Biochemist: The target is phosphatidylethanolamine-binding protein: MNLTSNAFADKELIPPQYTCDGENYSPPLKIEKVPENAESLALIADDPDAPNGTFVHWVRYNMPSDKREIPERTPTIPQLADKSLQGKNSFGKIGYGGPCPPSGTHRYFFKLYALDTSLDLNPDATTKKELENAMRGHILSEAELVGLYSH

The starting design is an 82-residue minibinder: MFHDEDPRVLRRAVEEFLRELERLGPDVTPEEFFEAAERIFRRHGVRDVQKYADYFFSYLAFEGYEALLRALRRLIRELARR

Predicted starting complex, target first:
């Protein structure tokens, strides 16, 4: 399984429009080679470079397993048109919140999971922790895209 | 990053925000933080309210409450020199 973006290459800078220095909307993502037995997709974007733990930028789950593109500017609402759900990020908000590091260059990990099930999680009560707990034992494949950002 | 606003406008907003953070204390929740930041920055006429709210919240999360207060005091002094 592969995860890429038309907006930035792996381990390259995230354009400012996807960050707090710009309009701060989600980047476009492209999904390839999803396992045929996948029932759903989940996505977590986070920054592990935080001294007090990982800072979470995006939690999304129950995406259709036939999804191949995530367009930019995904709405920041609990339920999306494709029936996928979004949890809370570390800003305390639903959906995507872009890079805004206090200093230096940080790494932003977009991790895609192919699951053998859909998940019964309420978006109002779902963070990275709840999603990871629910995914345990259901992960068929993983993919990763890393973006960099500094002010 | 702090050059996209009138320095006097931003300084007054940060001064009031610092006092509000001192009132809220080190256990300020994300909801309390964003409510205070958005209300105070908007009241003073900061144009990009969300950028500054997100930046200072990230600073709190990465560096801690006391470090944020010290950073805000330094910023106030820097803005006063512009």

Where do they meet?

Structural biologist: Mostly at target loops, against binder helix 3. Binder Phe62 sits among target Asp47, Ala50, Pro51, Phe55, Pro102 and His106, while the helix's earlier turns reach target Cys20, Phe91 and Cys100. From helix 2, binder Phe34 meets target Phe91 and Lys93. All structures and outcomes here are computed predictions, with nothing measured in a lab.

Biochemist: The first round is P30F, at a helix 2 proline that grazes target Phe91 and Gly92. Does it compromise recognition?

Structural biologist: Yes, predicted recognition is severely compromised. No reliable bound arrangement emerges, so contacts cannot explain the loss.

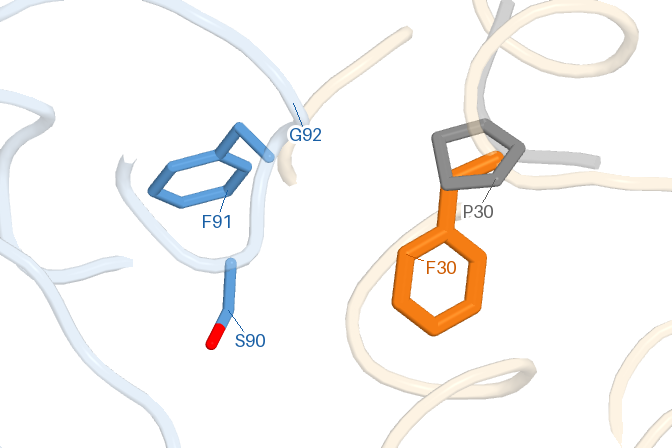
P30F near target Ser90, Phe91 and Gly92, with the old side chain gray, the new one orange and target residues blue. Dashes in these pictures mark polar contacts in a single prediction; some don't hold up in repeat predictions, and the text doesn't count them.

Biochemist: P30E/Y59F changes that proline along with binder Tyr59, which rests on target Pro102. Is this a worse binder than the running best?

Structural biologist: Yes, it is predicted to bind far worse. Its placement is uncertain, and I cannot separate the added charge from the missing hydroxyl.

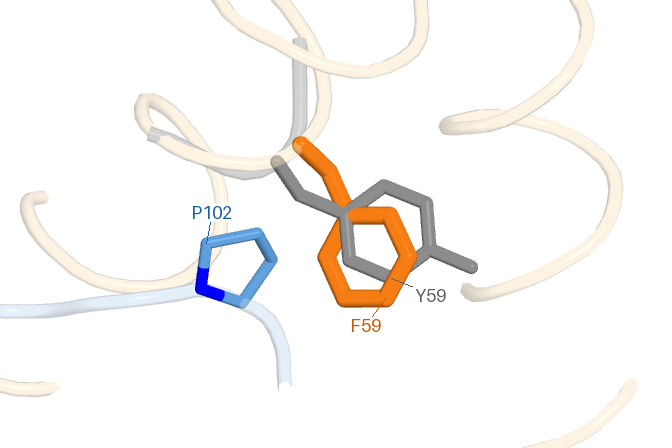
Y59F beside target Pro102, with the variant laid onto the earlier design's pose.

Biochemist: F62L shrinks the side chain in the target pocket lined by Pro51, Phe55 and His106. Does binding go down?

Structural biologist: Yes, predicted binding goes down. There is no dependable pose, but leucine may fill the pocket less well than a flat ring.

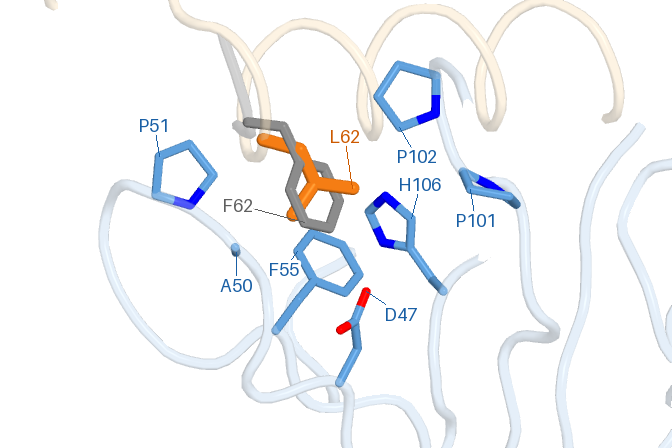
F62L among target Asp47, Pro51, Phe55, Pro102 and His106.

Biochemist: Binder Asp54, in helix 3, hydrogen-bonds to target Asn24, lies against Phe91 and forms a salt bridge with Lys93. Will D54I let the binder engage more strongly?

Structural biologist: Yes, far more strongly in the prediction, making this the running best. Isoleucine nestles against target Cys20, Phe91 and Cys100. Covering that nonpolar patch probably outweighs the lost polar bonds, and it avoids the cost of stripping water from a charge.

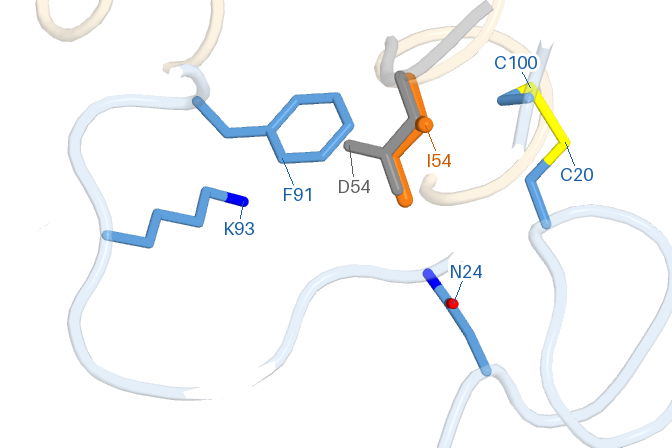
D54I with target Cys20, Asn24, Phe91, Lys93 and Cys100.

Biochemist: Binder Phe34 contacts target Phe91 and Lys93, and binder Ser58, in helix 3, initially hydrogen-bonds to the target's Cys100 backbone. Does F34I/S58N compromise recognition?

Structural biologist: Yes, modelled recognition suffers badly, with no trustworthy pose. Losing the ring or crowding the serine's position could each be responsible.

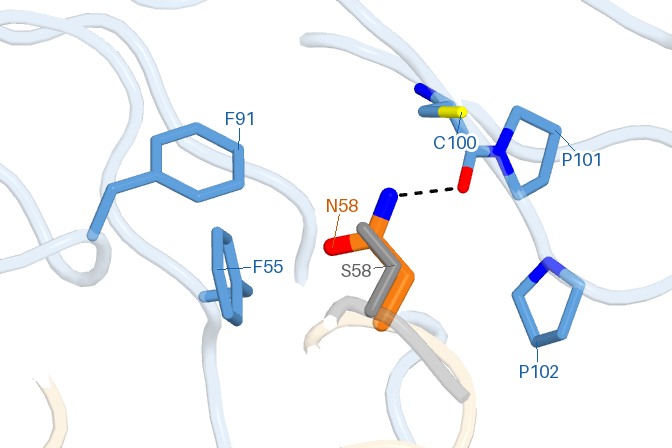
S58N near target Phe55, Phe91, Cys100 and Pro102.

Biochemist: Binder Glu63, in helix 3, only brushes target Pro102. Is the binder worse after E63Y?

Structural biologist: No, it is predicted to bind better, and the change is carried forward. Tyrosine lies against target Pro51 and Pro102 and hydrogen-bonds to Ser103. Aromatic faces pair well with proline rings, which likely explains the gain. Binder Ser58 also picks up target Pro102, while binder Tyr55 leaves target His151.

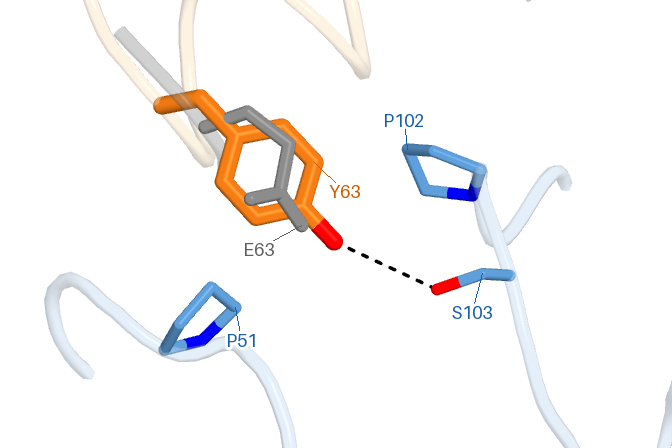
E63Y beside target Pro51, Pro102 and Ser103.

Biochemist: The binder's terminal Met1 leans on target His151, and its Glu38, in helix 2, skims target Lys93. After M1K/E38Q, does binding go down?

Structural biologist: Yes, computed binding falls. The new lysine only grazes target Pro102, and glutamine stays marginal at Lys93. The cost may be lost methionine packing, lost charge attraction, or both.

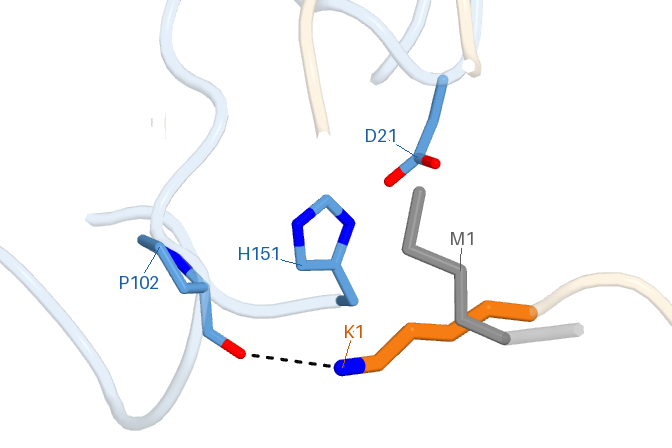
M1K with target Asp21, Pro102 and His151.

Biochemist: F57Y/F62Y adds hydroxyls to two helix 3 rings, the first on target Phe91 and the second in the pocket. Does the binder become less sticky?

Structural biologist: Yes, it is expected to be less sticky. Both rings keep their packing, and binder Tyr62 hydrogen-bonds to target Asp47 and, through its backbone, to Asn52. Those contacts do not explain the decline, though burying a hydroxyl may cost more than its bond returns.

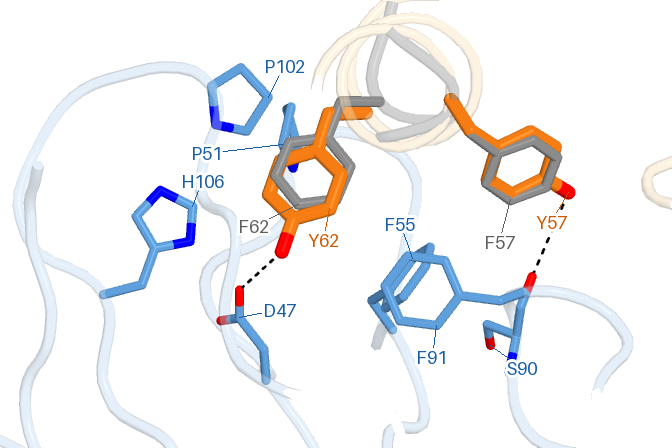
F57Y/F62Y with target Asp47, Pro51, Phe55, Phe91 and His106.

Biochemist: In helix 3, binder Tyr55 covers target Cys100 and Pro102 and hydrogen-bonds to the latter's backbone. Binder Tyr59 shares that proline. Will Y55H/Y59F strengthen engagement?

Structural biologist: No, predicted engagement is much weaker. Histidine contacts target Cys20 and Cys100, phenylalanine scarcely reaches Pro102, and binder Ser58 loses that proline too. Uncovering Pro102 plausibly hurts, despite new salt bridges from helix 2, but neither change is isolated.

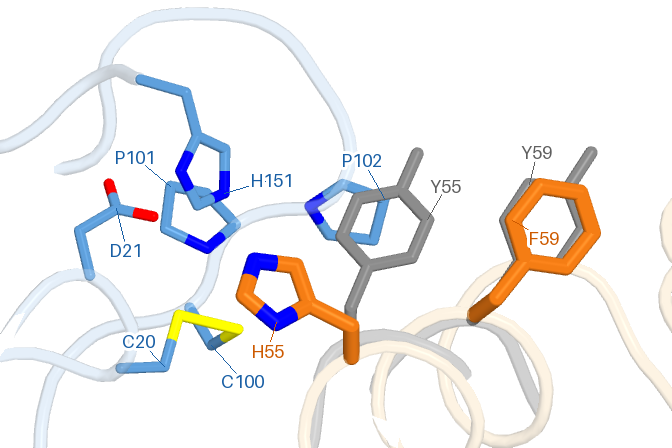
Y55H/Y59F near target Cys20, Cys100 and Pro102.

Biochemist: F57L/F62Y alters the binder rings on target Phe91 and in the pocket. Does it compromise recognition?

Structural biologist: Yes, predicted recognition drops sharply. Leucine still meets target Phe91, while tyrosine hydrogen-bonds to Asp47 and His106 but loses Phe55. Binder Phe34 also comes off target Phe91. The loss exceeds that of F57Y/F62Y, suggesting that binder position 57 prefers a ring.

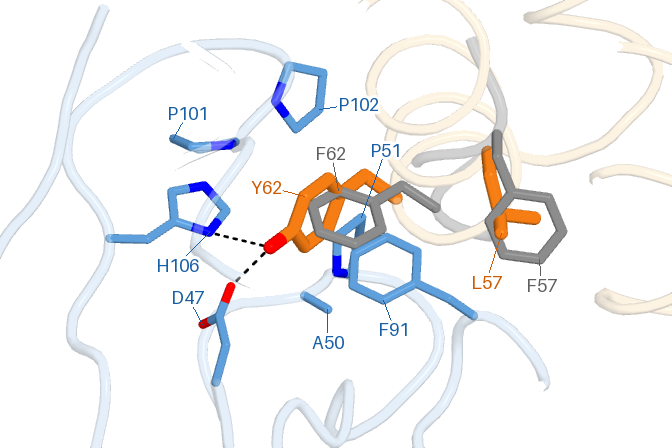
F57L/F62Y with target Asp47, Pro51, Phe91 and His106.

Biochemist: Y55S/Y63I replaces two binder tyrosines, one on target Cys100 and Pro102, the other on Pro51, Pro102 and Ser103. Is this worse than the running best?

Structural biologist: Yes, modelled binding is far worse. Serine hardly reaches target Cys100, and isoleucine finds no lasting partner. Probably neither can replace a broad ring over these loops, though their shares of the loss are unknown.

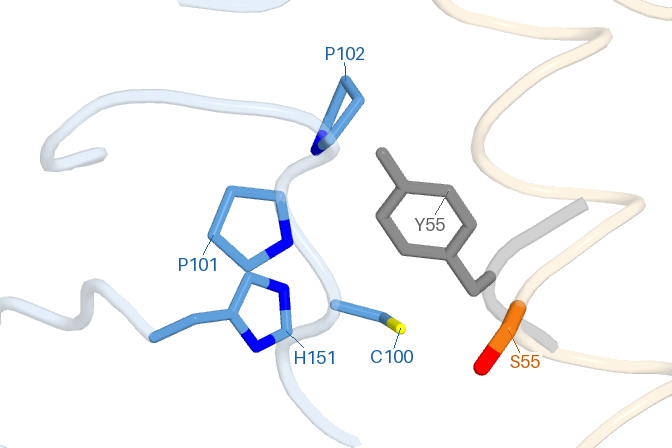
Y55S near target Cys100, Pro101, Pro102 and His151.

Biochemist: Binder Ile54 sits on target Cys20, Phe91 and Cys100. Does binding go down with I54L?

Structural biologist: No, predicted binding stays about level, and isoleucine remains. Leucine reaches the same partners, so nonpolar bulk seems to matter more here than branching.

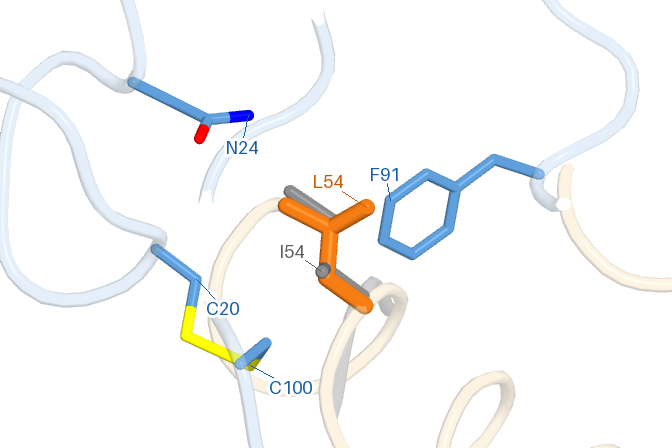
I54L among target Cys20, Asn24, Phe91 and Cys100.

Biochemist: Asp48, in a binder loop, has no stable target contact, and binder Ser58 touches target Pro102. Does D48R/S58T make the binder less sticky?

Structural biologist: No, it is predicted to be stickier and becomes the running best. Arginine hydrogen-bonds to the backbone of target Asp21, while threonine keeps Pro102. A positive charge near that aspartate may help, as may threonine's extra methyl, but the credit cannot be divided.

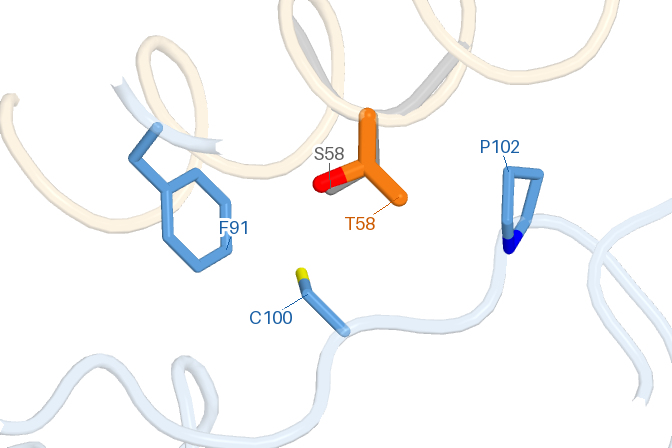
S58T with target Phe91, Cys100 and Pro102.

Biochemist: Binder Ala61, in helix 3, abuts target Phe55. Will A61L let the binder engage more strongly?

Structural biologist: No, far less strongly in the prediction. Leucine reaches target Phe55 and Phe91, but binder Phe34 and Ile54 both lose Phe91, and Phe34 also loses target Lys93. The larger side chain appears to displace its neighbours' packing.

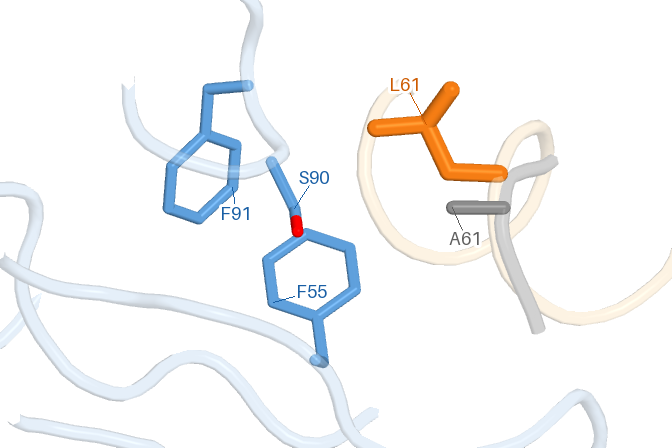
A61L beside target Phe55, Ser90 and Phe91.

Biochemist: Y55F removes the hydroxyl from the binder tyrosine that covers target Cys100 and Pro102 and bonds to the Pro102 backbone. Does it compromise recognition?

Structural biologist: No, computed recognition is essentially unaffected, and tyrosine stays. The new ring contacts target Cys100, Pro102 and His151, suggesting that packing matters more than the hydrogen bond.

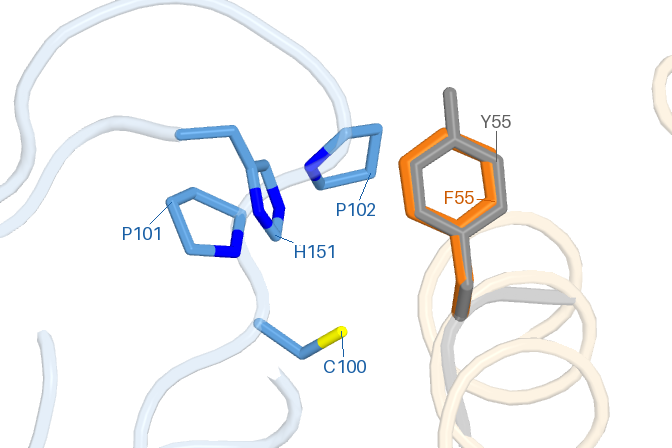
Y55F with target Cys100, Pro101, Pro102 and His151.

Biochemist: F34W/R48A changes the binder ring on target Phe91 and Lys93, and the arginine bonded to target Asp21. Is the binder worse afterward?

Structural biologist: Yes, it is expected to bind worse. Tryptophan keeps both partners and adds a hydrogen bond to the Phe91 backbone, while alanine makes no lasting contact. Losing arginine is a plausible cause, but tryptophan's bulk could contribute.

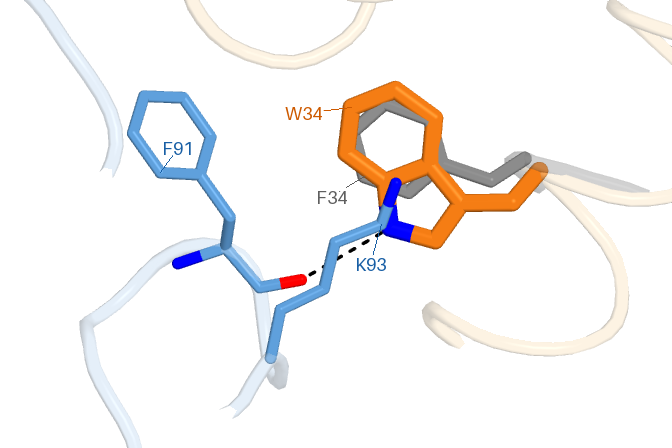
F34W against target Phe91 and Lys93.

Biochemist: Binder Met1 rests on target His151, and binder Pro30 lightly touches target Phe91 and Gly92. After M1H/P30Y, does binding go down?

Structural biologist: Yes, predicted binding falls steeply. Histidine keeps target His151 and tyrosine settles on Gly92, but binder Phe34 loses target Phe91. Together with the earlier Pro30 variants, this suggests that the compact, rigid proline helps seat helix 2.

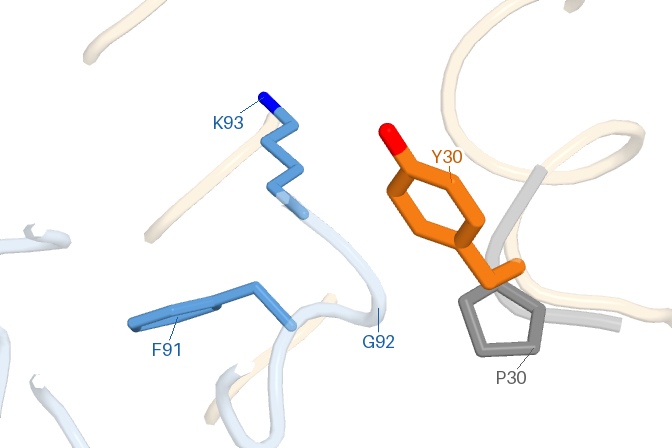
P30Y near target Phe91, Gly92 and Lys93.

Biochemist: Binder Phe62 now contacts target Ala50, Pro51, Phe55, Pro102 and His106. Does F62L make this running best less sticky?

Structural biologist: Yes, much less sticky in the prediction. Leucine keeps most partners and gains a backbone hydrogen bond to target Asn52, but misses His106. It probably cannot fill the pocket as the ring does.

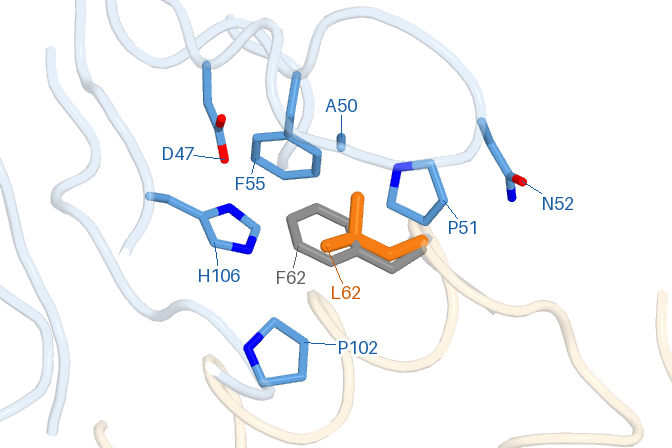
F62L among target Ala50, Pro51, Asn52, Phe55, Pro102 and His106.

Biochemist: Which design is best overall?

Structural biologist: The one carrying D48R/D54I/S58T/E63Y: MFHDEDPRVLRRAVEEFLRELERLGPDVTPEEFFEAAERIFRRHGVRRVQKYAIYFFTYLAFYGYEALLRALRRLIRELARR

Its interface is confidently modelled, and it is predicted to bind far better than the start.

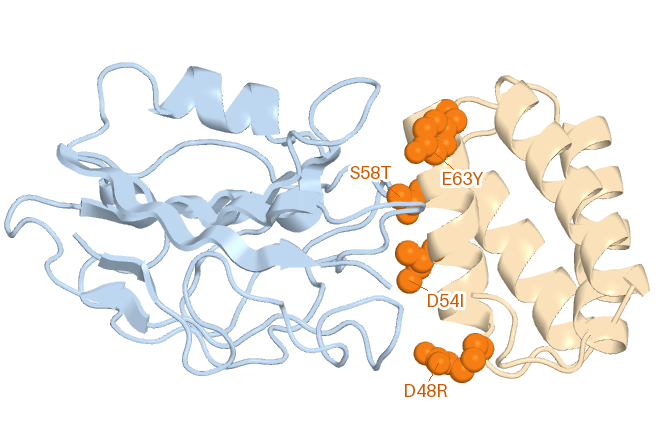
The whole final complex, with the target pale blue, the binder pale orange and side chains differing from the start as orange spheres.

Biochemist: What does this target want from a binder?

Structural biologist: The predictions favor a closely fitted, largely nonpolar face on helix 3. That means isoleucine or leucine at binder position 54 for target Cys20, Phe91 and Cys100, and phenylalanine at 62 for the pocket reaching target His106. Around target Pro102, they favor tyrosine or phenylalanine at binder position 55, tyrosines at 59 and 63, and a small residue at 58. Threonine there does well together with binder Arg48, which reaches target Asp21. Binder Phe34 and Phe57 cover target Phe91.

They disfavor replacing binder Pro30, enlarging Ala61 to leucine, or shrinking Phe62 to leucine. Variants with tyrosine at 62 also lose ground despite added hydrogen bonds, so an extra polar contact is no assurance of better predicted binding.